# Mutations at the interface of a minibinder and a HEAT repeat protein

A phenylalanine stands out on the helical surface of the HEAT repeat domain-containing protein from Clostridiaceae bacterium, offering a hydrophobic ring in a site otherwise rich in charged and polar residues. This protein is the target of a 77-residue minibinder. Binding has not been measured, and every structure and outcome here is a computational prediction.

Target sequence: MFAVTVQKVEKWAQKKKINKLISKGLSSDNKEVRIAAISALGKCGDESAMHQLIGLLRDPDADIRCAVVEALGTMANPRSLEFVKQAMNNESDEKVREKAKWAVNQIREKIAKIEKE

Starting binder sequence: DDDDDDDDDDEAELERYAREQFLQVIDMVADLLENGKMSPEQYAAFKAGPGPNDPLYAWYRQRLEQAVERLLRRLAQ

Computed backbone of the complex, before any changes:
Amino acid sequence: MFAVTVQKVEKWAQKKKINKLISKGLSSDNKEVRIAAISALGKCGDESAMHQLIGLLRDPDADIRCAVVEALGTMANPRSLEFVKQAMNNESDEKVREKAKWAVNQIREKIAKIEKE
Amino acid sequence: DDDDDDDDDDEAELERYAREQFLQVIDMVADLLENGKMSPEQYAAFKAGPGPNDPLYAWYRQRLEQAVERLLRRLAQ
Repeated sequence: MFAVTVQKVEKWAQKKKINKLISKGLSSDNKEVRIAAISALGKCGDESAMHQLIGLLRDPDADIRCAVVEALGTMANPRSLEFVKQAMNNESDEKVREKAKWAVNQIREKIAKIEKE
Repeated sequence: DDDDDDDDDDEAELERYAREQFLQVIDMVADLLENGKMSPEQYAAFKAGPGPNDPLYAWYRQRLEQAVERLLRRLAQ
């Protein structure tokens, strides 16, 4: 019995098991598990995690898209900016669009900090 | 049944899910480039970012580069 649970995702996040978060967390049929994995990946800052999250910007579930834009905003990697902007501009769900706007601002603030230093 | 069954098969299938997500990124990059929303300079910066040194990411990087090279060649005509 090895169903993926939110508790497993949290343990993988603490141990920085990025490949498990991607291969088993993001692929779960359980939405709460998927969201937990998305959040964990956003906090880790890994470049592979960023690319995986970008792929999920097109998820059919608005709750997933909202979690993804929030995770990308938390990560604030400058290389994700154009993808989050496109997601914001194409988004029909008001809650997701507002979160995407927040994420764009977070990424822009990170870029501004890098340019001053 | 057999608890010693081949978990490698399940792991390979789960890695296939991760590859499918990478393919979505490749499609998004191509779309942004084709529609003028991402410049070749922005793509170069995106591509140049650090990534894990593992076979899954290496596979992804190779596929991304191949797809973009074909696209840019077509757009230059």

At the start, binder residues Met28, Val29, Leu32, Met38 and Phe46 surround that ring, target Phe83, while binder Phe22, Phe46 and Tyr60 meet target His51. All mutations are in the binder, and each mutant is built from and compared with the reference, the best design so far.

## Tyr17Gly/Pro50Phe/Tyr57Leu

Tyr17 in helix 1 rests on target Ser27, Tyr57 in helix 3 on target Ser48, and loop residue Pro50 grazes target Glu47 and Arg79. The predicted consequence of replacing them is weakened binding, so the reference stands. Phe50 reaches target His51, but Gly17 makes no lasting contact and Leu57 hardly meets Ser48. Lost packing, and glycine's low helix propensity, probably outweigh the gain.

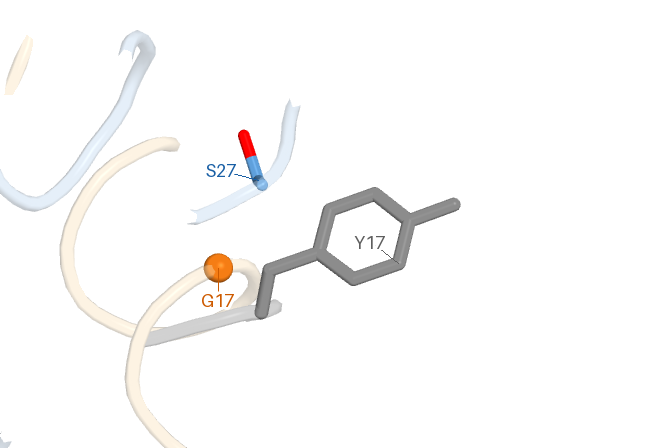
Tyr17Gly beside target Ser27, with the old side chain in gray, the new residue in orange and the target in blue. Each close-up shows one of several predicted models, with close polar atoms joined by dashes; some don't hold up in repeat predictions, and the text doesn't count them.

## Asp1Ser/Ala18Ser/Tyr60Phe

Terminal Asp1 has no steady partner, Ala18 makes a backbone hydrogen bond to target Gln52, and Tyr60 in helix 3 hydrogen-bonds to target His51. Once mutated, the binder is expected to grip more tightly, and it becomes the reference. Ser18 both bonds to and lies against Gln52, Phe60 keeps only the packing on His51, and Ser1 stays free. The small hydroxyl at position 18 is a plausible, though not isolated, cause.

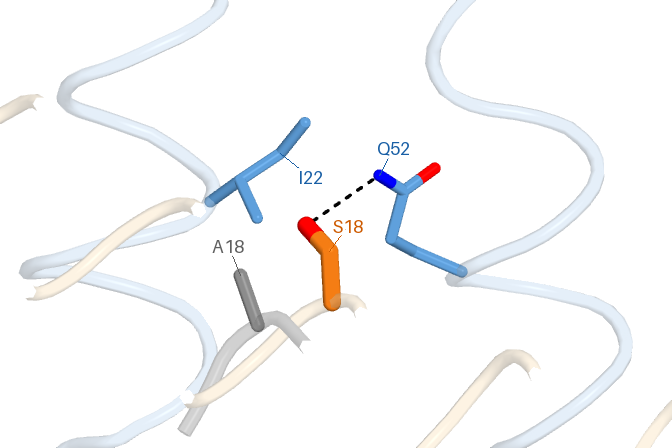
Ala18Ser with target Ile22 and Gln52.

## Asp9Ala/Gln24Asn/Gly49Ser

In helix 1, Asp9 lacks a stable contact and Gln24 lies on target Gly55, while loop residue Gly49 brushes target Arg79. With these mutations, modelled binding strengthens, and all three are carried forward. Asn24 hydrogen-bonds to the Gly55 backbone, and Ser49 bonds to target Glu47 and leans on Arg79. Ala9 remains unengaged, but binder Tyr17 and Ala45 gain hydrogen bonds, so a better polar fit may explain the result.

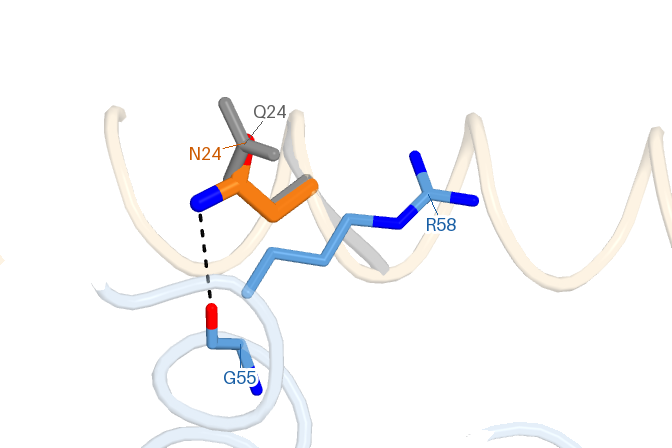
Gln24Asn with target Gly55 and Arg58.

## Ser18Glu/Ala45Glu

Ser18 bonds to target Gln52, and the backbone of Ala45, in helix 2, to target Arg79. The prediction for this pair is greatly reduced binding, and it is discarded. Both bonds disappear as Glu18 shifts to target Ile22 and Ser23. Glutamate may be too long to take over the serine's role.

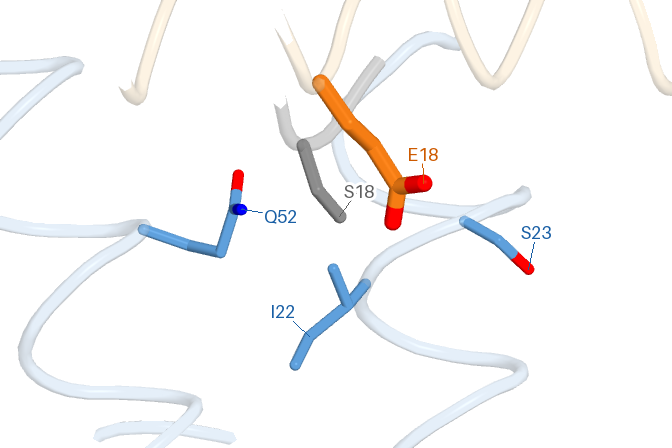
Ser18Glu with target Ile22, Ser23 and Gln52.

## Ser1Glu/Phe22Tyr

Ser1 has no regular partner, whereas Phe22 in helix 1 sits against target His51. Modelled in complex, the mutant seems a much weaker binder and is not kept. Glu1 skims target Lys11 and Tyr22 still meets His51, but binder Glu13, Tyr17 and Met28 lose contacts. The added hydroxyl may displace helix 1.

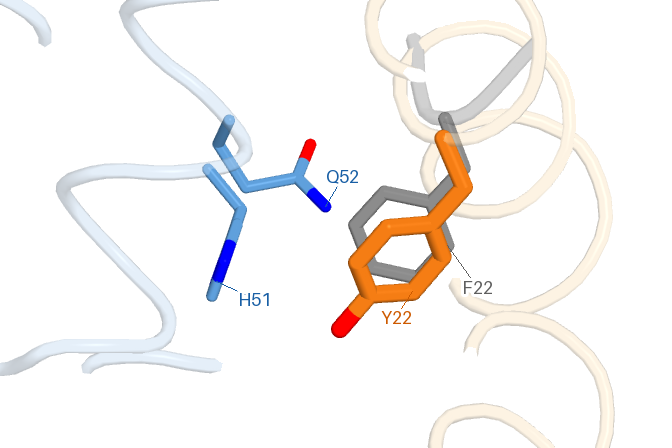
Phe22Tyr with target His51 and Gln52.

## Lys37Glu/Met38Ala/Gln42Leu

Loop residues Lys37 and Met38 respectively graze target Glu82 and cover target Phe83, and Gln42 in helix 2 hydrogen-bonds to Glu82. The computed consequence is severely weakened binding, and the reference remains. No reliable pose emerges, but alanine would cover less of the ring, leucine cannot make the side-chain bond, and glutamate could repel Glu82.

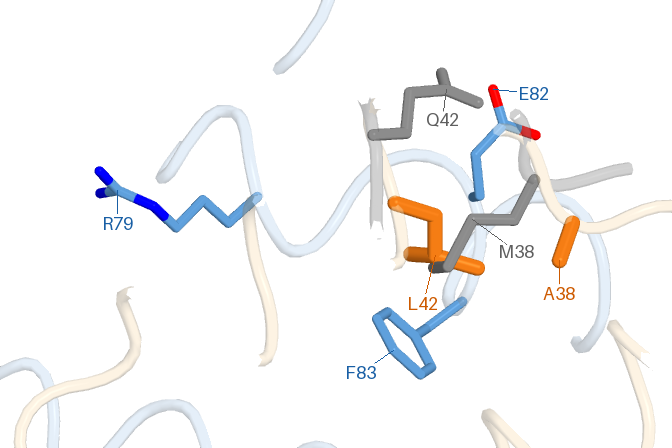
Gln42Leu and Met38Ala, laid onto the reference pose, with target Arg79, Glu82 and Phe83.

## Asp4His/Ala45Ile

Asp4, in the N-terminal tail, lightly touches target Lys17 and Lys20, and Ala45 bonds through its backbone to target Arg79. With both replaced, the predicted grip is looser, and neither change is retained. His4 finds no steady partner, Ile45 preserves the bond, and binder Glu13 leaves target Ser23. Removing negative charge near lysines may matter, although the contacts explain little.

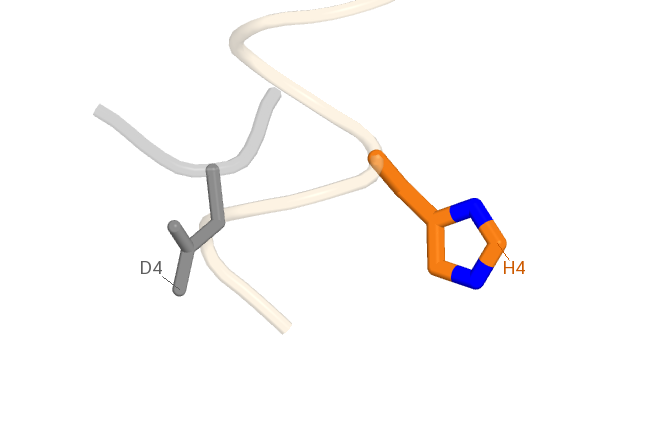
Asp4His, with the old binder laid onto the new pose and no target residue near enough to draw.

## Asp10Glu/Leu14Phe/Gln21Arg

Along helix 1, Asp10 forms a salt bridge with target Lys24, Leu14 touches target Asn19 and Ile22, and Gln21 meets target Leu56. When all three are enlarged, binding is expected to weaken, so the reference holds. Glu10 keeps the bridge, Phe14 lies on target Ile22 and Ser23, and Arg21 adds contacts with target Leu26 and Gln52. Binder Tyr17, however, loses Leu26, perhaps crowded out by its larger neighbours.

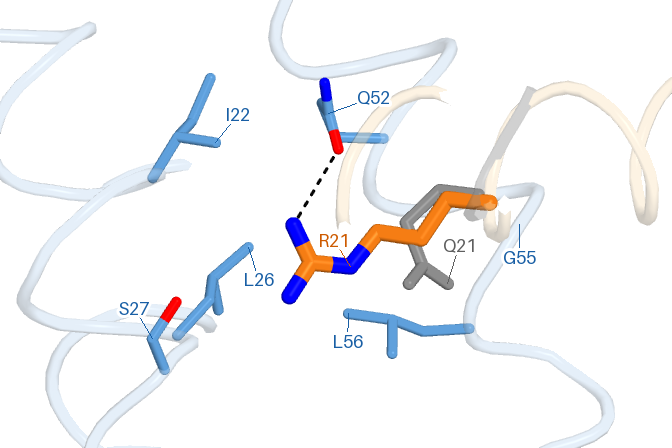
Gln21Arg with target Ile22, Leu26, Ser27, Gln52, Gly55 and Leu56.

## Ala9Asp/Ser18Met/Lys37Glu

Ala9 is unengaged, Ser18 bonds to target Gln52, and Lys37 just reaches target Glu82. The prediction is reduced binding, and the mutant is set aside. Asp9 and Glu37 make little or no contact, while Met18 touches Gln52 without a hydrogen bond. That loss, with binder Tyr17's bond to target Leu26, apparently outweighs new salt bridges to target Lys20 and Lys24.

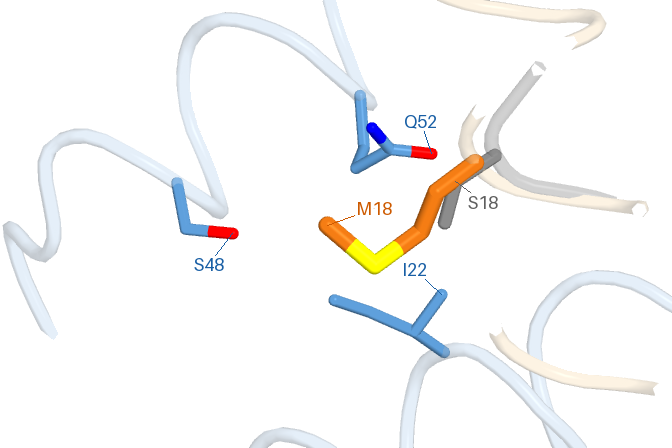
Ser18Met with target Ile22, Ser48 and Gln52.

## Tyr17Met/Ser18Arg/Met28Val

Tyr17 engages target Leu26 and Ser27, Ser18 bonds to target Gln52, and Met28 spans target Ile54, Gly55, Arg58 and Phe83. In the model this appears a far weaker binder, and it is dropped. Its placement is uncertain, but a lost hydroxyl at position 17, bulk at 18 and shorter reach at 28 could each contribute.

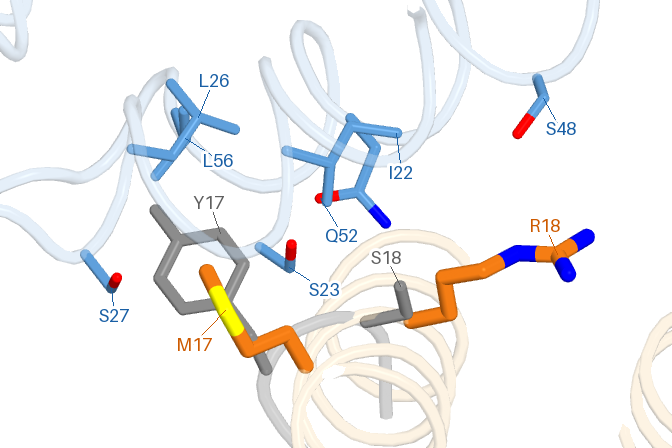
Tyr17Met and Ser18Arg with target Ile22, Ser23, Leu26, Ser27, Ser48, Gln52 and Leu56.

## Asp31Ala/Leu32Ile

Late in helix 1, Asp31 grazes target Gln86, and Leu32 lies across target Glu82, Phe83 and Gln86. The predicted result is much weaker binding, leaving the reference unchanged. The model cannot place this mutant reliably. Beta-branched isoleucine may fit Phe83 poorly, though its effect cannot be separated from the loss of aspartate.

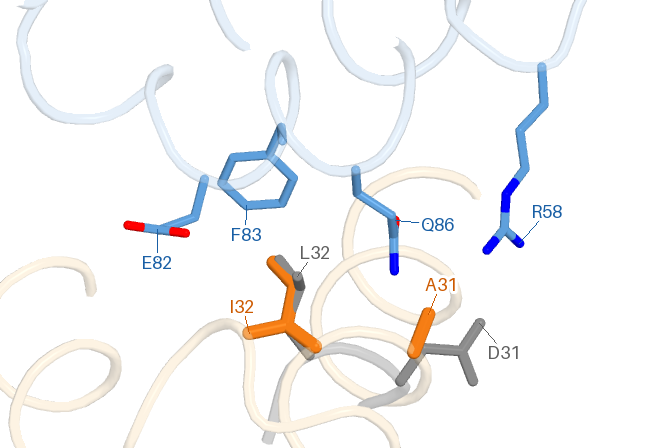
Leu32Ile and Asp31Ala, laid onto the reference pose, with target Arg58, Glu82, Phe83 and Gln86.

## Glu13Thr/Leu14Ile/Phe46Glu

Glu13 touches target Ser23, Leu14 meets target Asn19 and Ile22, and Phe46 in helix 2 links target His51 and Phe83. Once these change, the expected grip is far looser, and the mutant is rejected. Thr13 disengages and Ile14 moves to Ser23. Glu46 bonds to His51 and pairs with target Arg79 but abandons Phe83, suggesting that polar contacts substitute poorly for aromatic packing here.

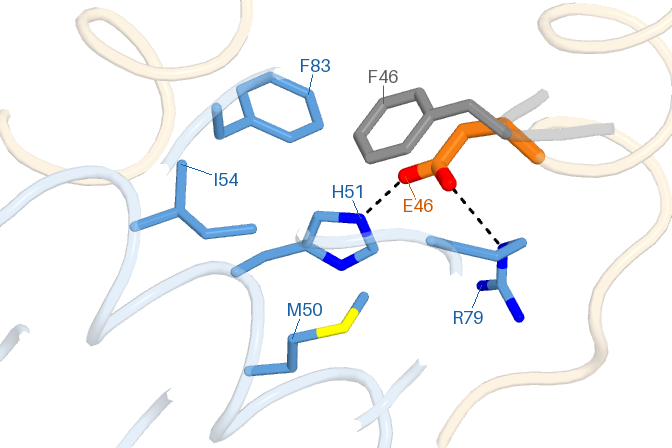
Phe46Glu with target Met50, His51, Ile54, Arg79 and Phe83.

## Met28Tyr/Phe60Asn

Met28 lies among target Ile54, Gly55, Arg58 and Phe83, and Phe60 rests on target His51. When both are replaced, computed binding weakens sharply, and the reference stays. Tyr28 hydrogen-bonds to the backbone of target Phe83 and Ala87 but leaves Ile54 and Gly55, while Asn60 loses His51. The new bonds probably cannot repay the lost packing.

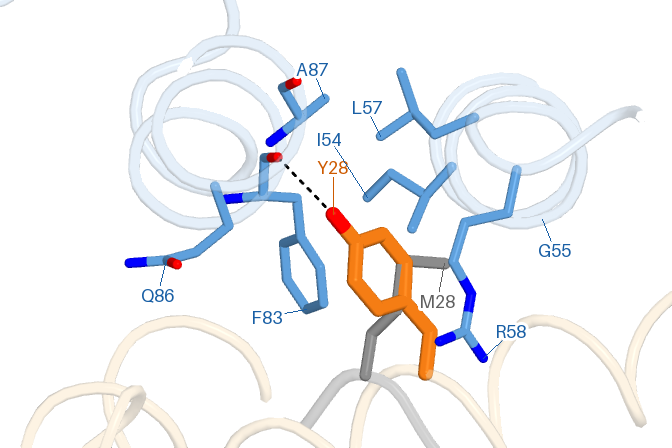
Met28Tyr with target Ile54, Gly55, Leu57, Arg58, Phe83, Gln86 and Ala87.

## Asp3Asn/Phe22Ile/Phe46Met

Asp3 in the tail brushes target Lys8, and both phenylalanines touch target His51, with Phe46 also on target Phe83. The prediction is a large reduction in binding, so none is adopted. Asn3 and Ile22 have no steady partners, and Met46 keeps Phe83 and gains a backbone bond to target Arg79. Stripping two rings from His51 is the likely cost.

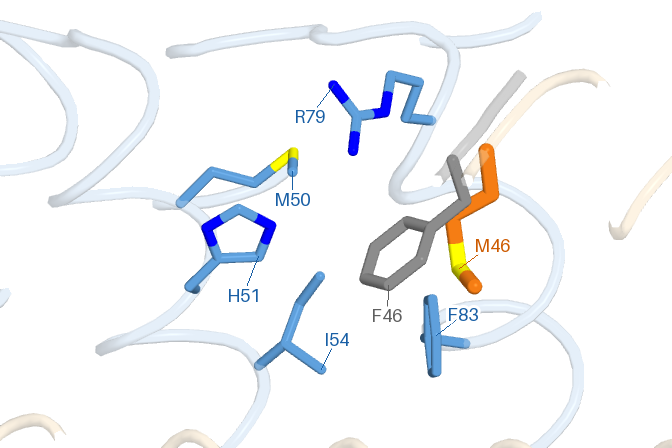
Phe46Met with target Met50, His51, Ile54, Arg79 and Phe83.

## Asp6Leu/Phe60Tyr

Asp6 in the tail scarcely reaches target Lys20, and Phe60 lies against target His51. Modelled with the target, this mutant seems a stronger binder and becomes the reference. Leu6 settles on target Asn19 and Lys20, Tyr60 regains its hydrogen bond to His51, and binder Asp4 and Asp10 gain contacts with target Lys15 and Lys20. Anchoring the tail may matter most, since either ring at position 60 has accompanied an improvement.

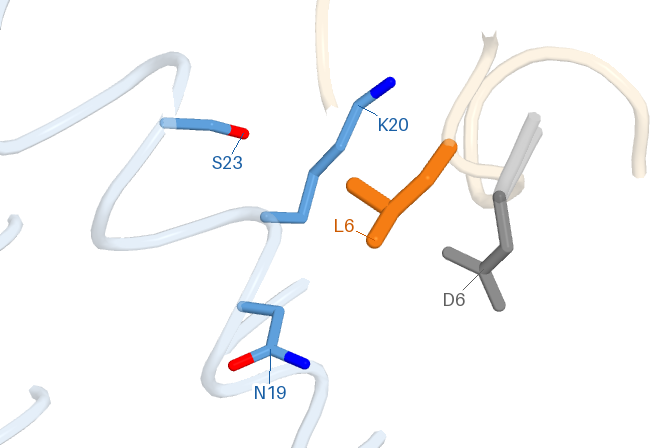
Asp6Leu with target Asn19, Lys20 and Ser23.

## Ser18Asn/Asp27Trp

In helix 1, Ser18 bonds to target Gln52 and Asp27 forms a salt bridge with target Arg58. The modelled consequence is greatly weakened binding, and the pair is discarded. No dependable pose results, but tryptophan cannot keep the bridge, and asparagine may be too large for position 18.

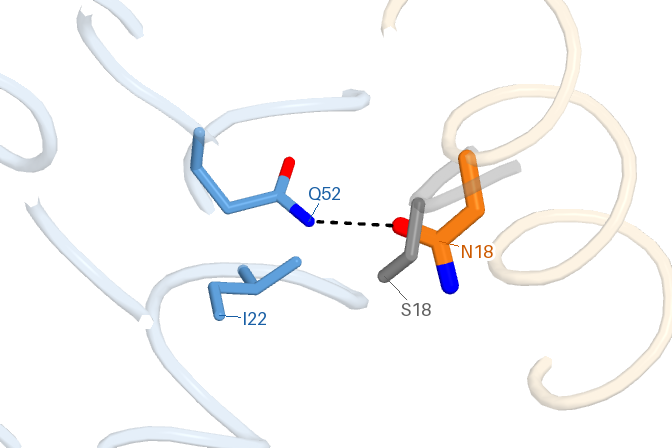
Ser18Asn with target Ile22 and Gln52.

## Glu13Asn/Leu14Val/Ser49Ala

Glu13 touches target Ser23 and bonds to target Ser27, Leu14 meets target Asn19 and Ile22, and Ser49 bonds to target Glu47 and His51. After these mutations, the binder is predicted to hold more loosely, and the reference is retained. Asn13 keeps only Ser23, Val14 trades Ile22 for Ser23, and Ala49 merely rests on target Glu47 and Arg79. The missing hydrogen bonds are a plausible cause.

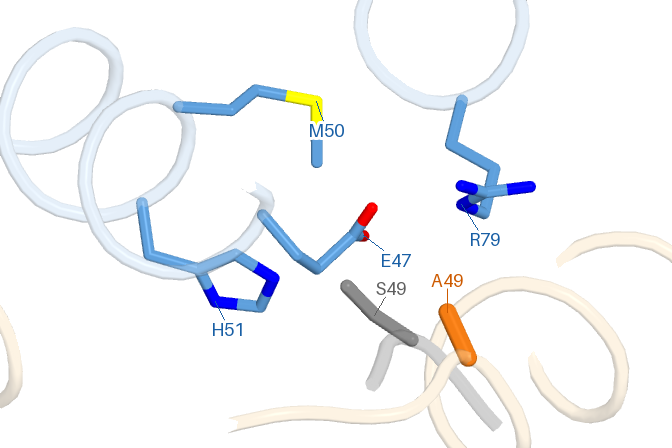
Ser49Ala with target Glu47, Met50, His51 and Arg79.

## Asp10Ala/Val25Asn/Tyr60Thr

Asp10 pairs with target Lys20 and Lys24, Val25 in helix 1 sits on target Ile54, and Tyr60 engages target His51. With these substitutions, binding is expected to weaken greatly, and they are not kept. The pose is unresolved, but lost salt bridges, a polar amide facing Ile54 and a missing ring could all be responsible.

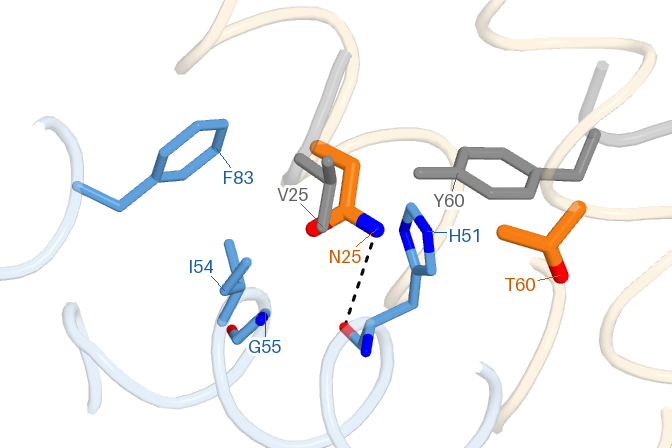
Val25Asn and Tyr60Thr with target His51, Ile54, Gly55 and Phe83.

## Asp1Ser/Asp6Leu/Asp9Ala/Ala18Ser/Gln24Asn/Gly49Ser

The best design carries these six mutations, with position 60 back at tyrosine. It is predicted to bind far better than the starting design, through a confidently modelled interface.

Final binder sequence: SDDDDLDDADEAELERYSREQFLNVIDMVADLLENGKMSPEQYAAFKASPGPNDPLYAWYRQRLEQAVERLLRRLAQ

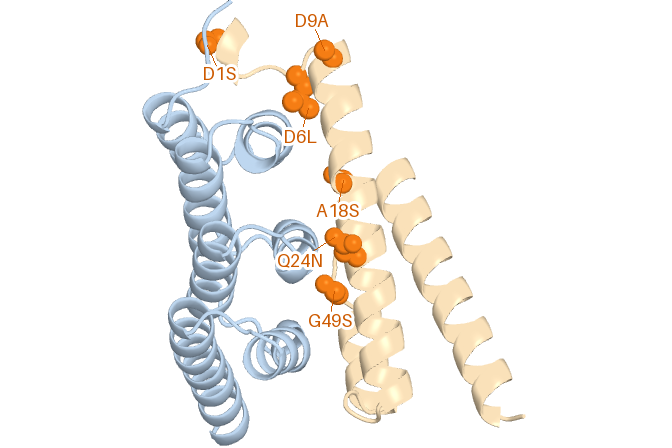
The final complex, with the target pale blue, the binder pale orange and side chains that differ from the start as orange spheres.

Because mutations always come in groups, preferences at single positions remain inferences. The predictions favor hydrophobic side chains at binder positions 25, 28, 29, 32, 38 and 46, covering target Ile54 and Phe83, and aromatic rings around target His51: phenylalanine at 22 and 46, and tyrosine or phenylalanine at 60.

Around this core they favor short polar residues, with binder Ser18, Asn24 and Ser49 bonding to target Gln52, Gly55 and Glu47 respectively, and binder Tyr17 reaching the backbone of target Leu26. Binder Asp10 and Asp27 complement target Lys20, Lys24 and Arg58, while binder Leu6 appears to secure the acidic tail. The predictions disfavor residues larger than serine at position 18, replacement of Leu14, and exchanging the packing around target His51 and Phe83 for polar contacts, even when new hydrogen bonds form.